# Designing a minibinder for a response regulator receiver domain

The target is a response regulator receiver domain-containing protein from Sphingomonadaceae.

Target sequence: MLQTHVVAILDDDAPVREALAELLEVAGIAAQTFDSPKAFLSVYDLSRFACVITDVKMPGISGIELLEHLRALHDDVPVIVITSATDPHTRRRAFRAGAFSILAKPIAGQLLLADLKSAMGGGETPERSDAPEQSPRS

Starting binder: MSLSVDELFRELRRFVSPRLAERFLEKYPDEEALARRAETYARVFGDDGAEIFLGIYELVRRYRRDRLRRRRRRRR

Here is the predicted structure of the unmutated complex.
Amino acid sequence: MLQTHVVAILDDDAPVREALAELLEVAGIAAQTFDSPKAFLSVYDLSRFACVITDVKMPGISGIELLEHLRALHDDVPVIVITSATDPHTRRRAFRAGAFSILAKPIAGQLLLADLKSAMGGGETPERSDAPEQSPRS
Amino acid sequence: MSLSVDELFRELRRFVSPRLAERFLEKYPDEEALARRAETYARVFGDDGAEIFLGIYELVRRYRRDRLRRRRRRRR
């Protein structure tokens, strides 16, 4: 069975959720958005998502509590935690819980895409033919 | 413009498709919609956010324009 390459995006702020999803889709990364951890867990299944991007502050449980929940289910899905830049205590907690990376708001888009590429690369080997380059760079 | 931004747009160009372009441009029918989204990108992605969004918009718009030129040349 082929693994999905969908990234889950959890943020209770609709404009943020939509901007993140849009950036990923333009970058060729399929995304599915959720406004809460409860909504995410209602469709969650092992190997359904290649990566999870979650905000810390959300209604119900926090993104860190969600991360801890996934690890308790023995799912090692990469989780990228997004947090305010002024909260180093939260950063330490996310790291201890097993976050793949922790990004401060505002999010450097290039860093997010690089982290996603790194997180998802373990699930898909970059395969290229051994065909030589058509032309070198000048 | 930095090398990382150039690399970003080079990667993005690889993934633009007719369906993606149609969905994207549907969301931004006028300058007010563009400005509002650019502001959202700046809030979400910081200093580079608006530049990233507007760069994406231009990339997608050029893609559609080039496709329309090719479709105009098709015949039955």
């Amino acid at each position: 069975m082929l693994q999905t390459h969908v990234v889950a995006i959890l943020d209770d702020d609709a404009p943020v959720r939509e901007a993140l999803a849009e950036l990923l889709e333009v970058a060729g990364i399929a995304a599915q958005t959720f406004d809460s951890p409860k909504a995410f867990l209602s469709v969650y299944d092992l190997s359904r998502f290649a990566c999870v991007i979650t905000d810390v502050k959300m209604p119900g449980i926090s993104g860190i509590e969600l991360l801890e929940h996934l690890r308790a289910l023995h799912d090692d899905v990469p989780v990228i935690v997004i947090t305010s830049a002024t909260d180093p205590h939260t950063r330490r907690r996310a790291f201890r819980a097993g976050a793949f990376s922790i990004l401060a708001k505002p999010i450097a888009g290039q860093l997010l895409l690089a982290d996603l590429k790194s997180a998802m690369g373990g699930g898909e080997t970059p395969e290229r033919s051994d065909a030589p380059e058509q032309s070198p760079r000048s | 413009m930095s090398l990382s931004v150039d690399e970003l747009f080079r990667e993005l160009r690889r993934f633009v498709s007719p369906r993606l372009a149609e969905r994207f441009l549907e969301k931004y029918p006028d300058e007010e919609a563009l400005a509002r989204r650019a502001e959202t990108y700046a809030r979400v992605f910081g200093d580079d956010g608006a530049e990233i969004f507007l760069g994406i918009y231009e990339l997608v718009r050029r893609y559609r324009r080039d496709r329309l030129r090719r479709r105009r040349r098709r015949r039955r």

All structures and outcomes described here are computed, and none has been measured.

## The binder's central helices and connecting loop

Trial 1. What does F24N do to the starting binder?

Result: Predicted affinity falls sharply. Binder F24, in helix 2, rests against target E22 and V26. With asparagine there is no reliable pose, so new contacts cannot be read. A small polar side chain is probably a poor replacement for a ring covering valine.

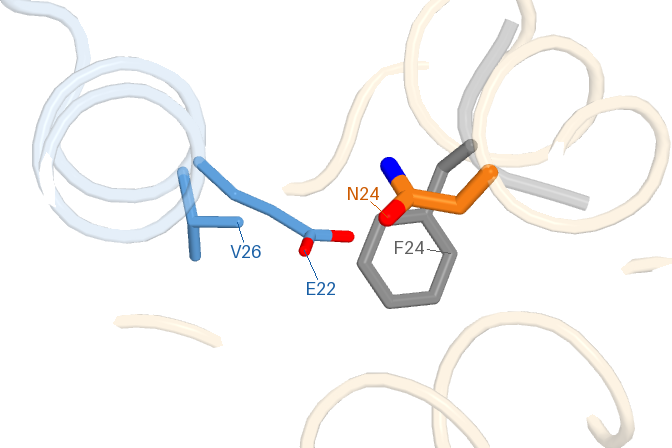
F24N near target E22 and V26, with the old side chain gray, the new one orange and target residues blue. The close-ups each come from a single predicted structure, whose polar contacts are dashed; some don't hold up in repeat predictions, and the text doesn't count them.

Trial 2. How does Y28H + F45M compare with the start?

Result: The pair is computed to be unfavorable. Binder H28, in the loop, keeps tyrosine's hydrogen bond and packing with target E22. In helix 3, F45 reaches target A19, L20, L23, I107 and G109, whereas methionine retains only L23 and I107. Poorer coverage of this hydrophobic patch is a plausible cause, though neither substitution is tested alone.

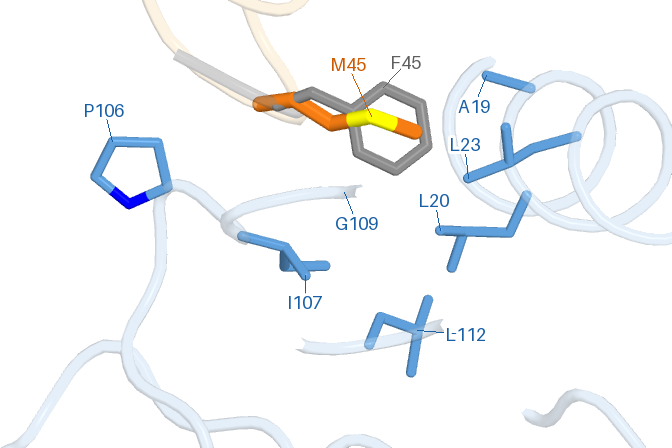
F45M beside target A19, L20, L23, P106, I107, G109 and L112.

Trial 3. What follows from R10Y + Y41K?

Result: This pair is expected to hurt badly. Binder position 10, in helix 1, has no lasting target contact either way. In helix 3, K41 still meets target A19 and E22, replacing tyrosine's hydrogen bond to E22 with a salt bridge. Binder F53 gains target E22 and L23, while binder R43 loses its salt bridge to D13. The new charge pair may not compensate for the missing ring.

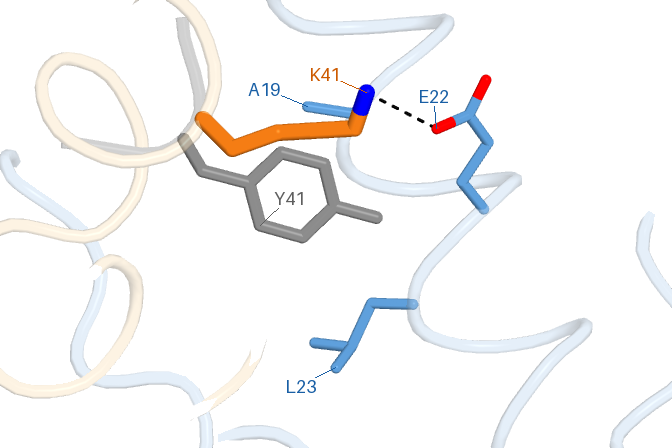
Y41K with target A19, E22 and L23.

Trial 4. How does T40M + R43Y fare in helix 3?

Result: Predicted affinity rises, and this becomes the running best. Binder T40 touches only target P15, while the longer methionine also reaches E18 and A19. Y43 trades arginine's salt bridge with target D13 for a hydrogen bond and lies against D13 and P15. Binder V44 also gains P15. Broader nonpolar contact around the proline may explain the gain, which belongs to the pair.

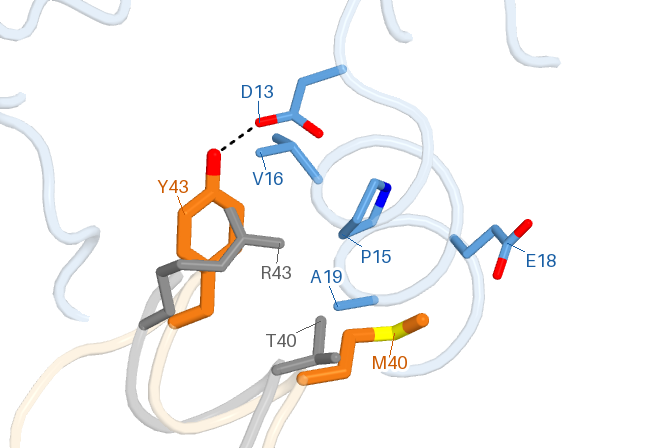
T40M + R43Y among target D13, P15, V16, E18 and A19.

## Around target residues 22 to 28

Trial 5. What does F15H do to the running best?

Result: The substitution is computed to be favorable and is carried forward. Binder H15, in helix 1, sits against target A27 and G28, just as phenylalanine does. A smaller, more polar ring may suit the end of this target helix, but the unchanged contacts do not explain the gain.

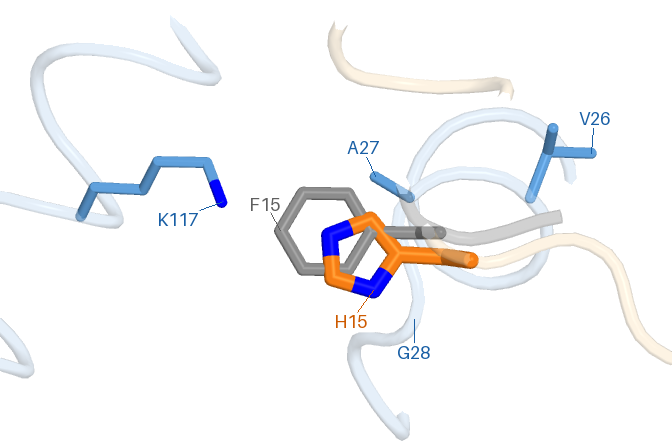
F15H near target V26, A27, G28 and K117.

Trial 6. What is the effect of K27R in helix 2?

Result: It is expected to help and joins the running best. Binder K27 forms a salt bridge with target E22, while arginine bridges both E22 and E25. Its broad guanidinium group probably suits these neighboring carboxylates. Binder L12 also gains contact with target L23.

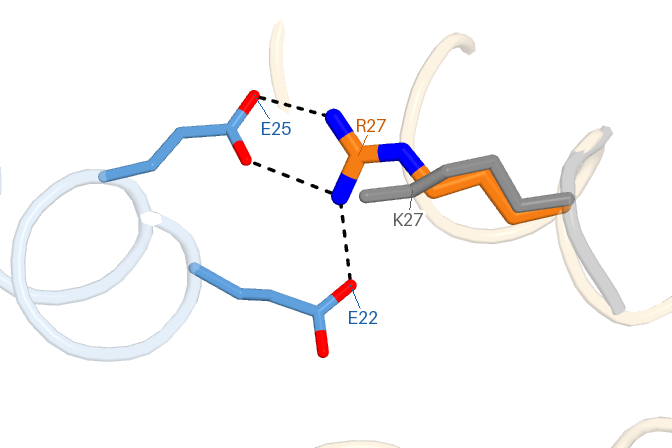
K27R with target E22 and E25.

Trial 7. How does V16L + L20V compare with the running best?

Result: Predicted affinity is about the same, and the pair is not kept. In the binder loop, V16 only grazes target V26, whereas leucine settles against it. In helix 2, shortening binder L20 to valine keeps target E25 but gives up V26. Binder H15 loses target G28. The gains and losses may offset each other.

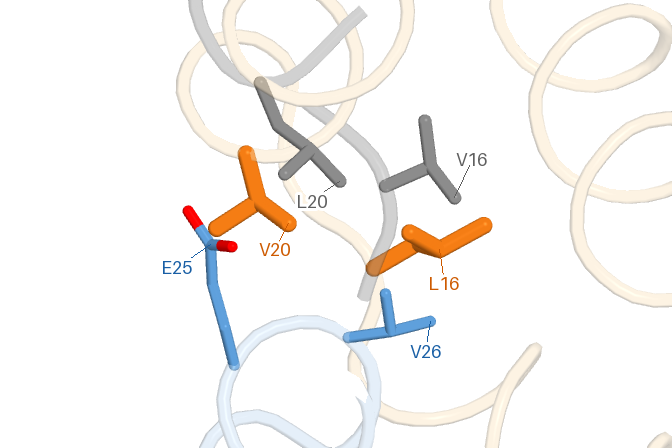
V16L + L20V beside target E25 and V26.

Trial 8. What happens with L59M in helix 4?

Result: It is computed to be neutral, so the running best stands. Binder L59 makes no consistent target contact, and methionine just brushes target V26, probably too lightly to matter.

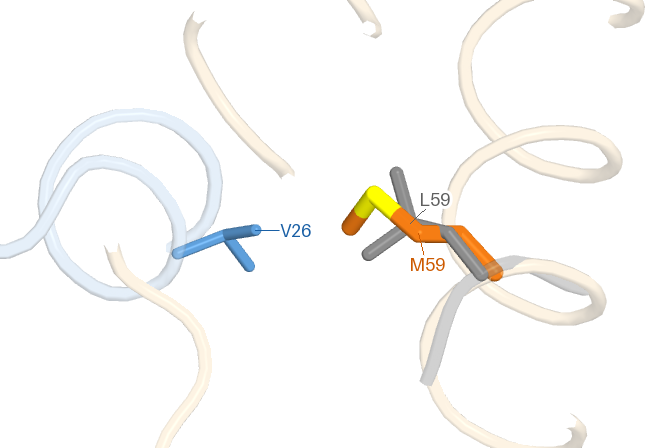
L59M near target V26.

## Helix 3 and the loop before it

Trial 9. What does Y41I do?

Result: Predicted affinity falls steeply. Isoleucine keeps target A19 but cannot make tyrosine's hydrogen bond to target E22. Binder M40 loses target E18, and Y43 loses its packing against D13 and P15. Binder R37 gains packing and a hydrogen bond to the backbone of E18, evidently too little to compensate. The tyrosine may help seat this whole stretch of helix.

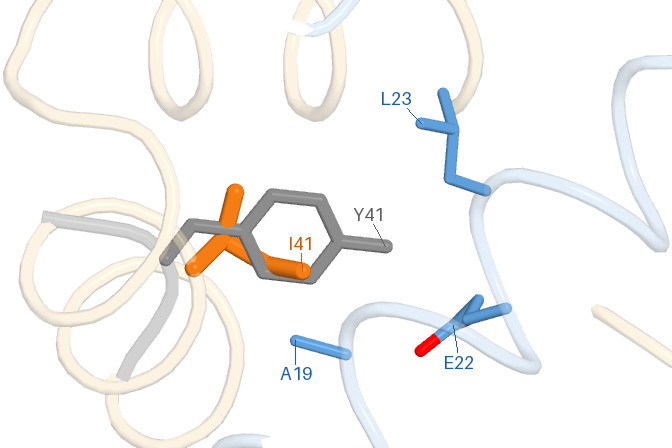
Y41I with target A19, E22 and L23.

Trial 10. How does Y28R + M40F fare?

Result: The pair is computed to be strongly unfavorable. In the running best, binder Y28 lies against target E22 and hydrogen-bonds to it, while M40 covers target P15 and E18. The variant has no dependable pose. Arginine may not replace the loop's ring, or rigid phenylalanine may not fit where methionine does, but the two effects cannot be separated.

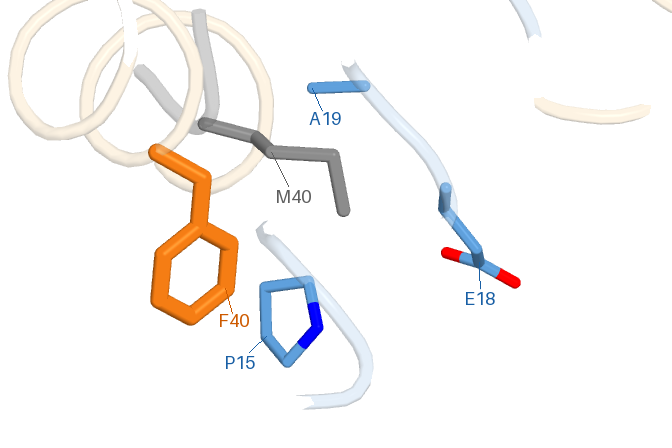
M40F near target P15, E18 and A19.

## Helix 2 and its neighbors

Trial 11. What does L20V do alone?

Result: Predicted affinity hardly moves, and leucine stays. Here valine at binder position 20 touches both target E25 and V26, as leucine does, although binder H15 loses target G28. Either aliphatic side chain seems adequate.

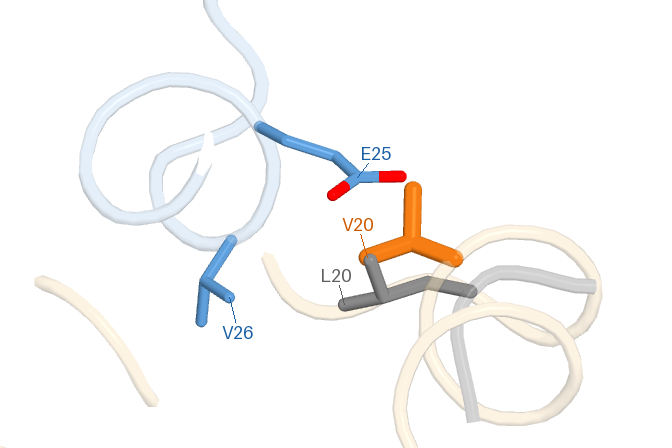
L20V beside target E25 and V26.

Trial 12. What follows from L20V + L34I?

Result: The pair is expected to make little difference and is not adopted. Binder V20 keeps target E25 but loses V26, and position 34, in helix 3, has no regular target contact with either residue. Binder E7 replaces L3 against target Q110, and H15 again loses G28. These contacts appear to tolerate some rearrangement.

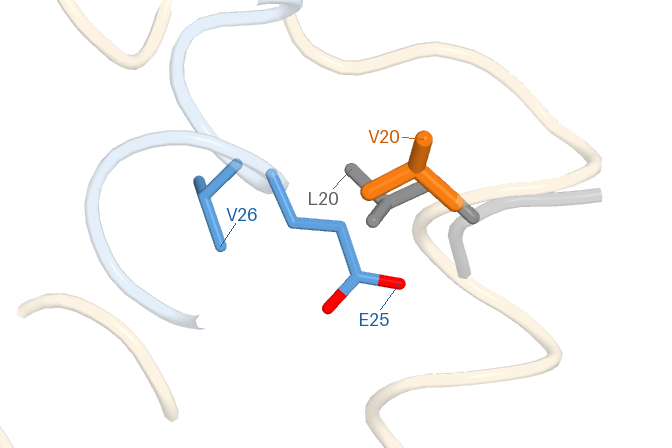
L20V with target E25 and V26.

Trial 13. How does E11D + Y41Q compare with the running best?

Result: Predicted affinity falls a long way. Binder E11, in helix 1, lies along target K117 and forms a salt bridge with it, and the shorter aspartate loses both interactions. Q41 keeps target A19 and the hydrogen bond to E22. Binder L12, H15 and M40 lose target L23, G28 and E18, respectively. Either substitution could be responsible, but the lysine, isoleucine and glutamine variants together suggest that position 41 needs its ring as well as a polar tip.

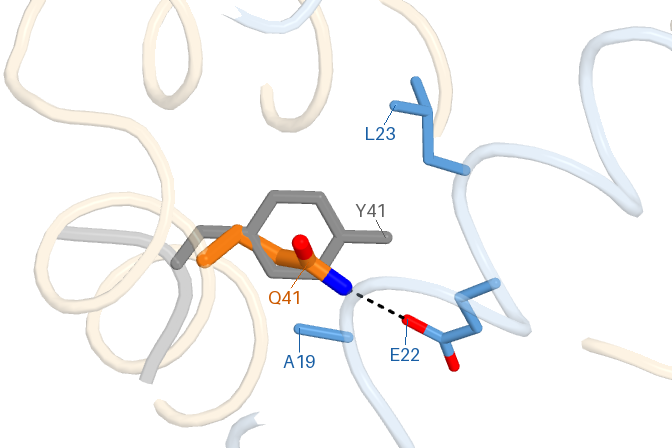
Y41Q with target A19, E22 and L23.

Trial 14. What is the effect of E22D in the binder's helix 2?

Result: It is computed to be neutral and is not kept. Unlike the target's E22, the binder's E22 has no persistent contact across the interface. Neither does aspartate, which also preserves the charge.

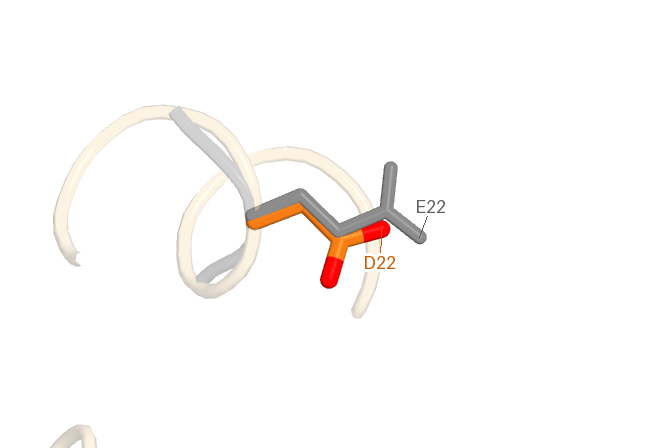
Binder E22D, with no target residue close enough to be drawn.

## Helices 1 and 2

Trial 15. What happens with E11L + F24M?

Result: The pair is expected to hurt greatly. Uncharged binder L11 loses glutamate's salt bridge and packing with target K117. Binder M24 still touches target E22 but, unlike phenylalanine, misses V26. Both losses could contribute.

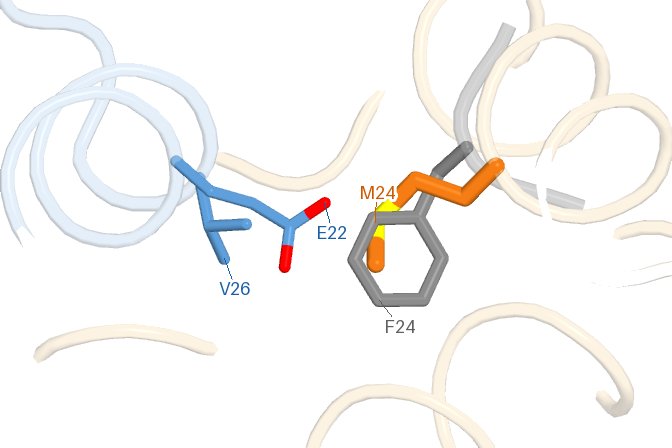
F24M near target E22 and V26.

Trial 16. How does L8I + F24A fare?

Result: Predicted affinity falls markedly. In helix 1, binder L8 meets target Q110 and L113 and makes a backbone hydrogen bond to Q110, while isoleucine keeps only the packing against Q110. Binder A24 loses phenylalanine's contacts with target E22 and V26. Binder Y41 gains packing against E22, but L12 loses target L23, R27 its bridge to E25, and M40 its contact with E18. The loss fits a need for the ring at position 24, though L8I may share the blame.

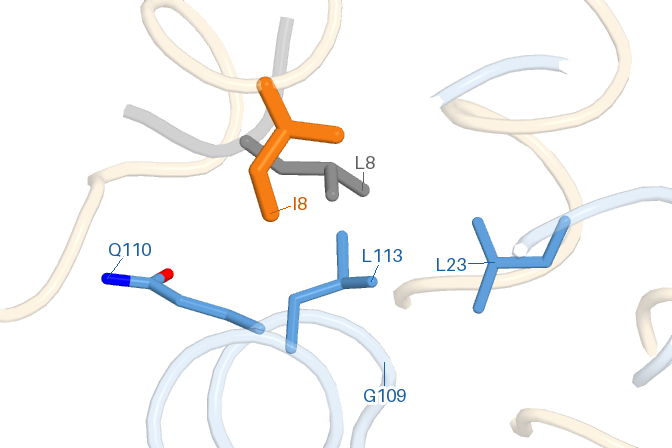
L8I among target L23, G109, Q110 and L113.

## What this target wants from a binder

The best design overall carries F15H + K27R + T40M + R43Y. Its predicted affinity is far above the start's, and its interface is modelled with confidence.

Final binder: MSLSVDELFRELRRHVSPRLAERFLERYPDEEALARRAEMYAYVFGDDGAEIFLGIYELVRRYRRDRLRRRRRRRR

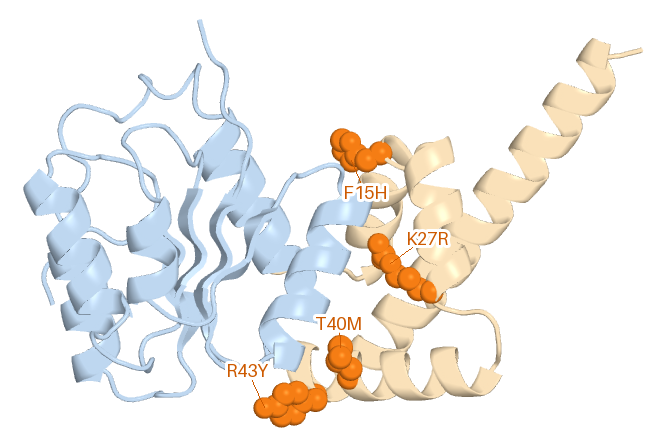
The whole final complex, with the target pale blue, the binder pale orange and side chains that differ from the start as orange spheres.

The predictions favor aromatic side chains at the center of the binder's interface: F24 against target E22 and V26, and Y41 on A19 with a hydrogen bond to E22. Single substitutions support both. With less direct evidence, they also favor binder F45 on the patch around target L20, L23 and I107, and Y28 beside E22.

Around that center, they favor binder R27 between target E22 and E25, H15 against A27 and G28, and M40 together with Y43 around P15. Binder E11 at target K117 and L8 at Q110 and L113 look worth keeping, although each is changed only alongside another substitution. Binder R23 and R37 supply further salt bridges to the target's glutamates, and V44 makes a backbone hydrogen bond with target I107, but these positions are untested.

Conservative changes at binder positions 16, 20, 22, 34 and 59 make little predicted difference. The predictions argue most strongly against removing the rings at 24 and 41, even when the replacement keeps a hydrogen bond or offers a salt bridge.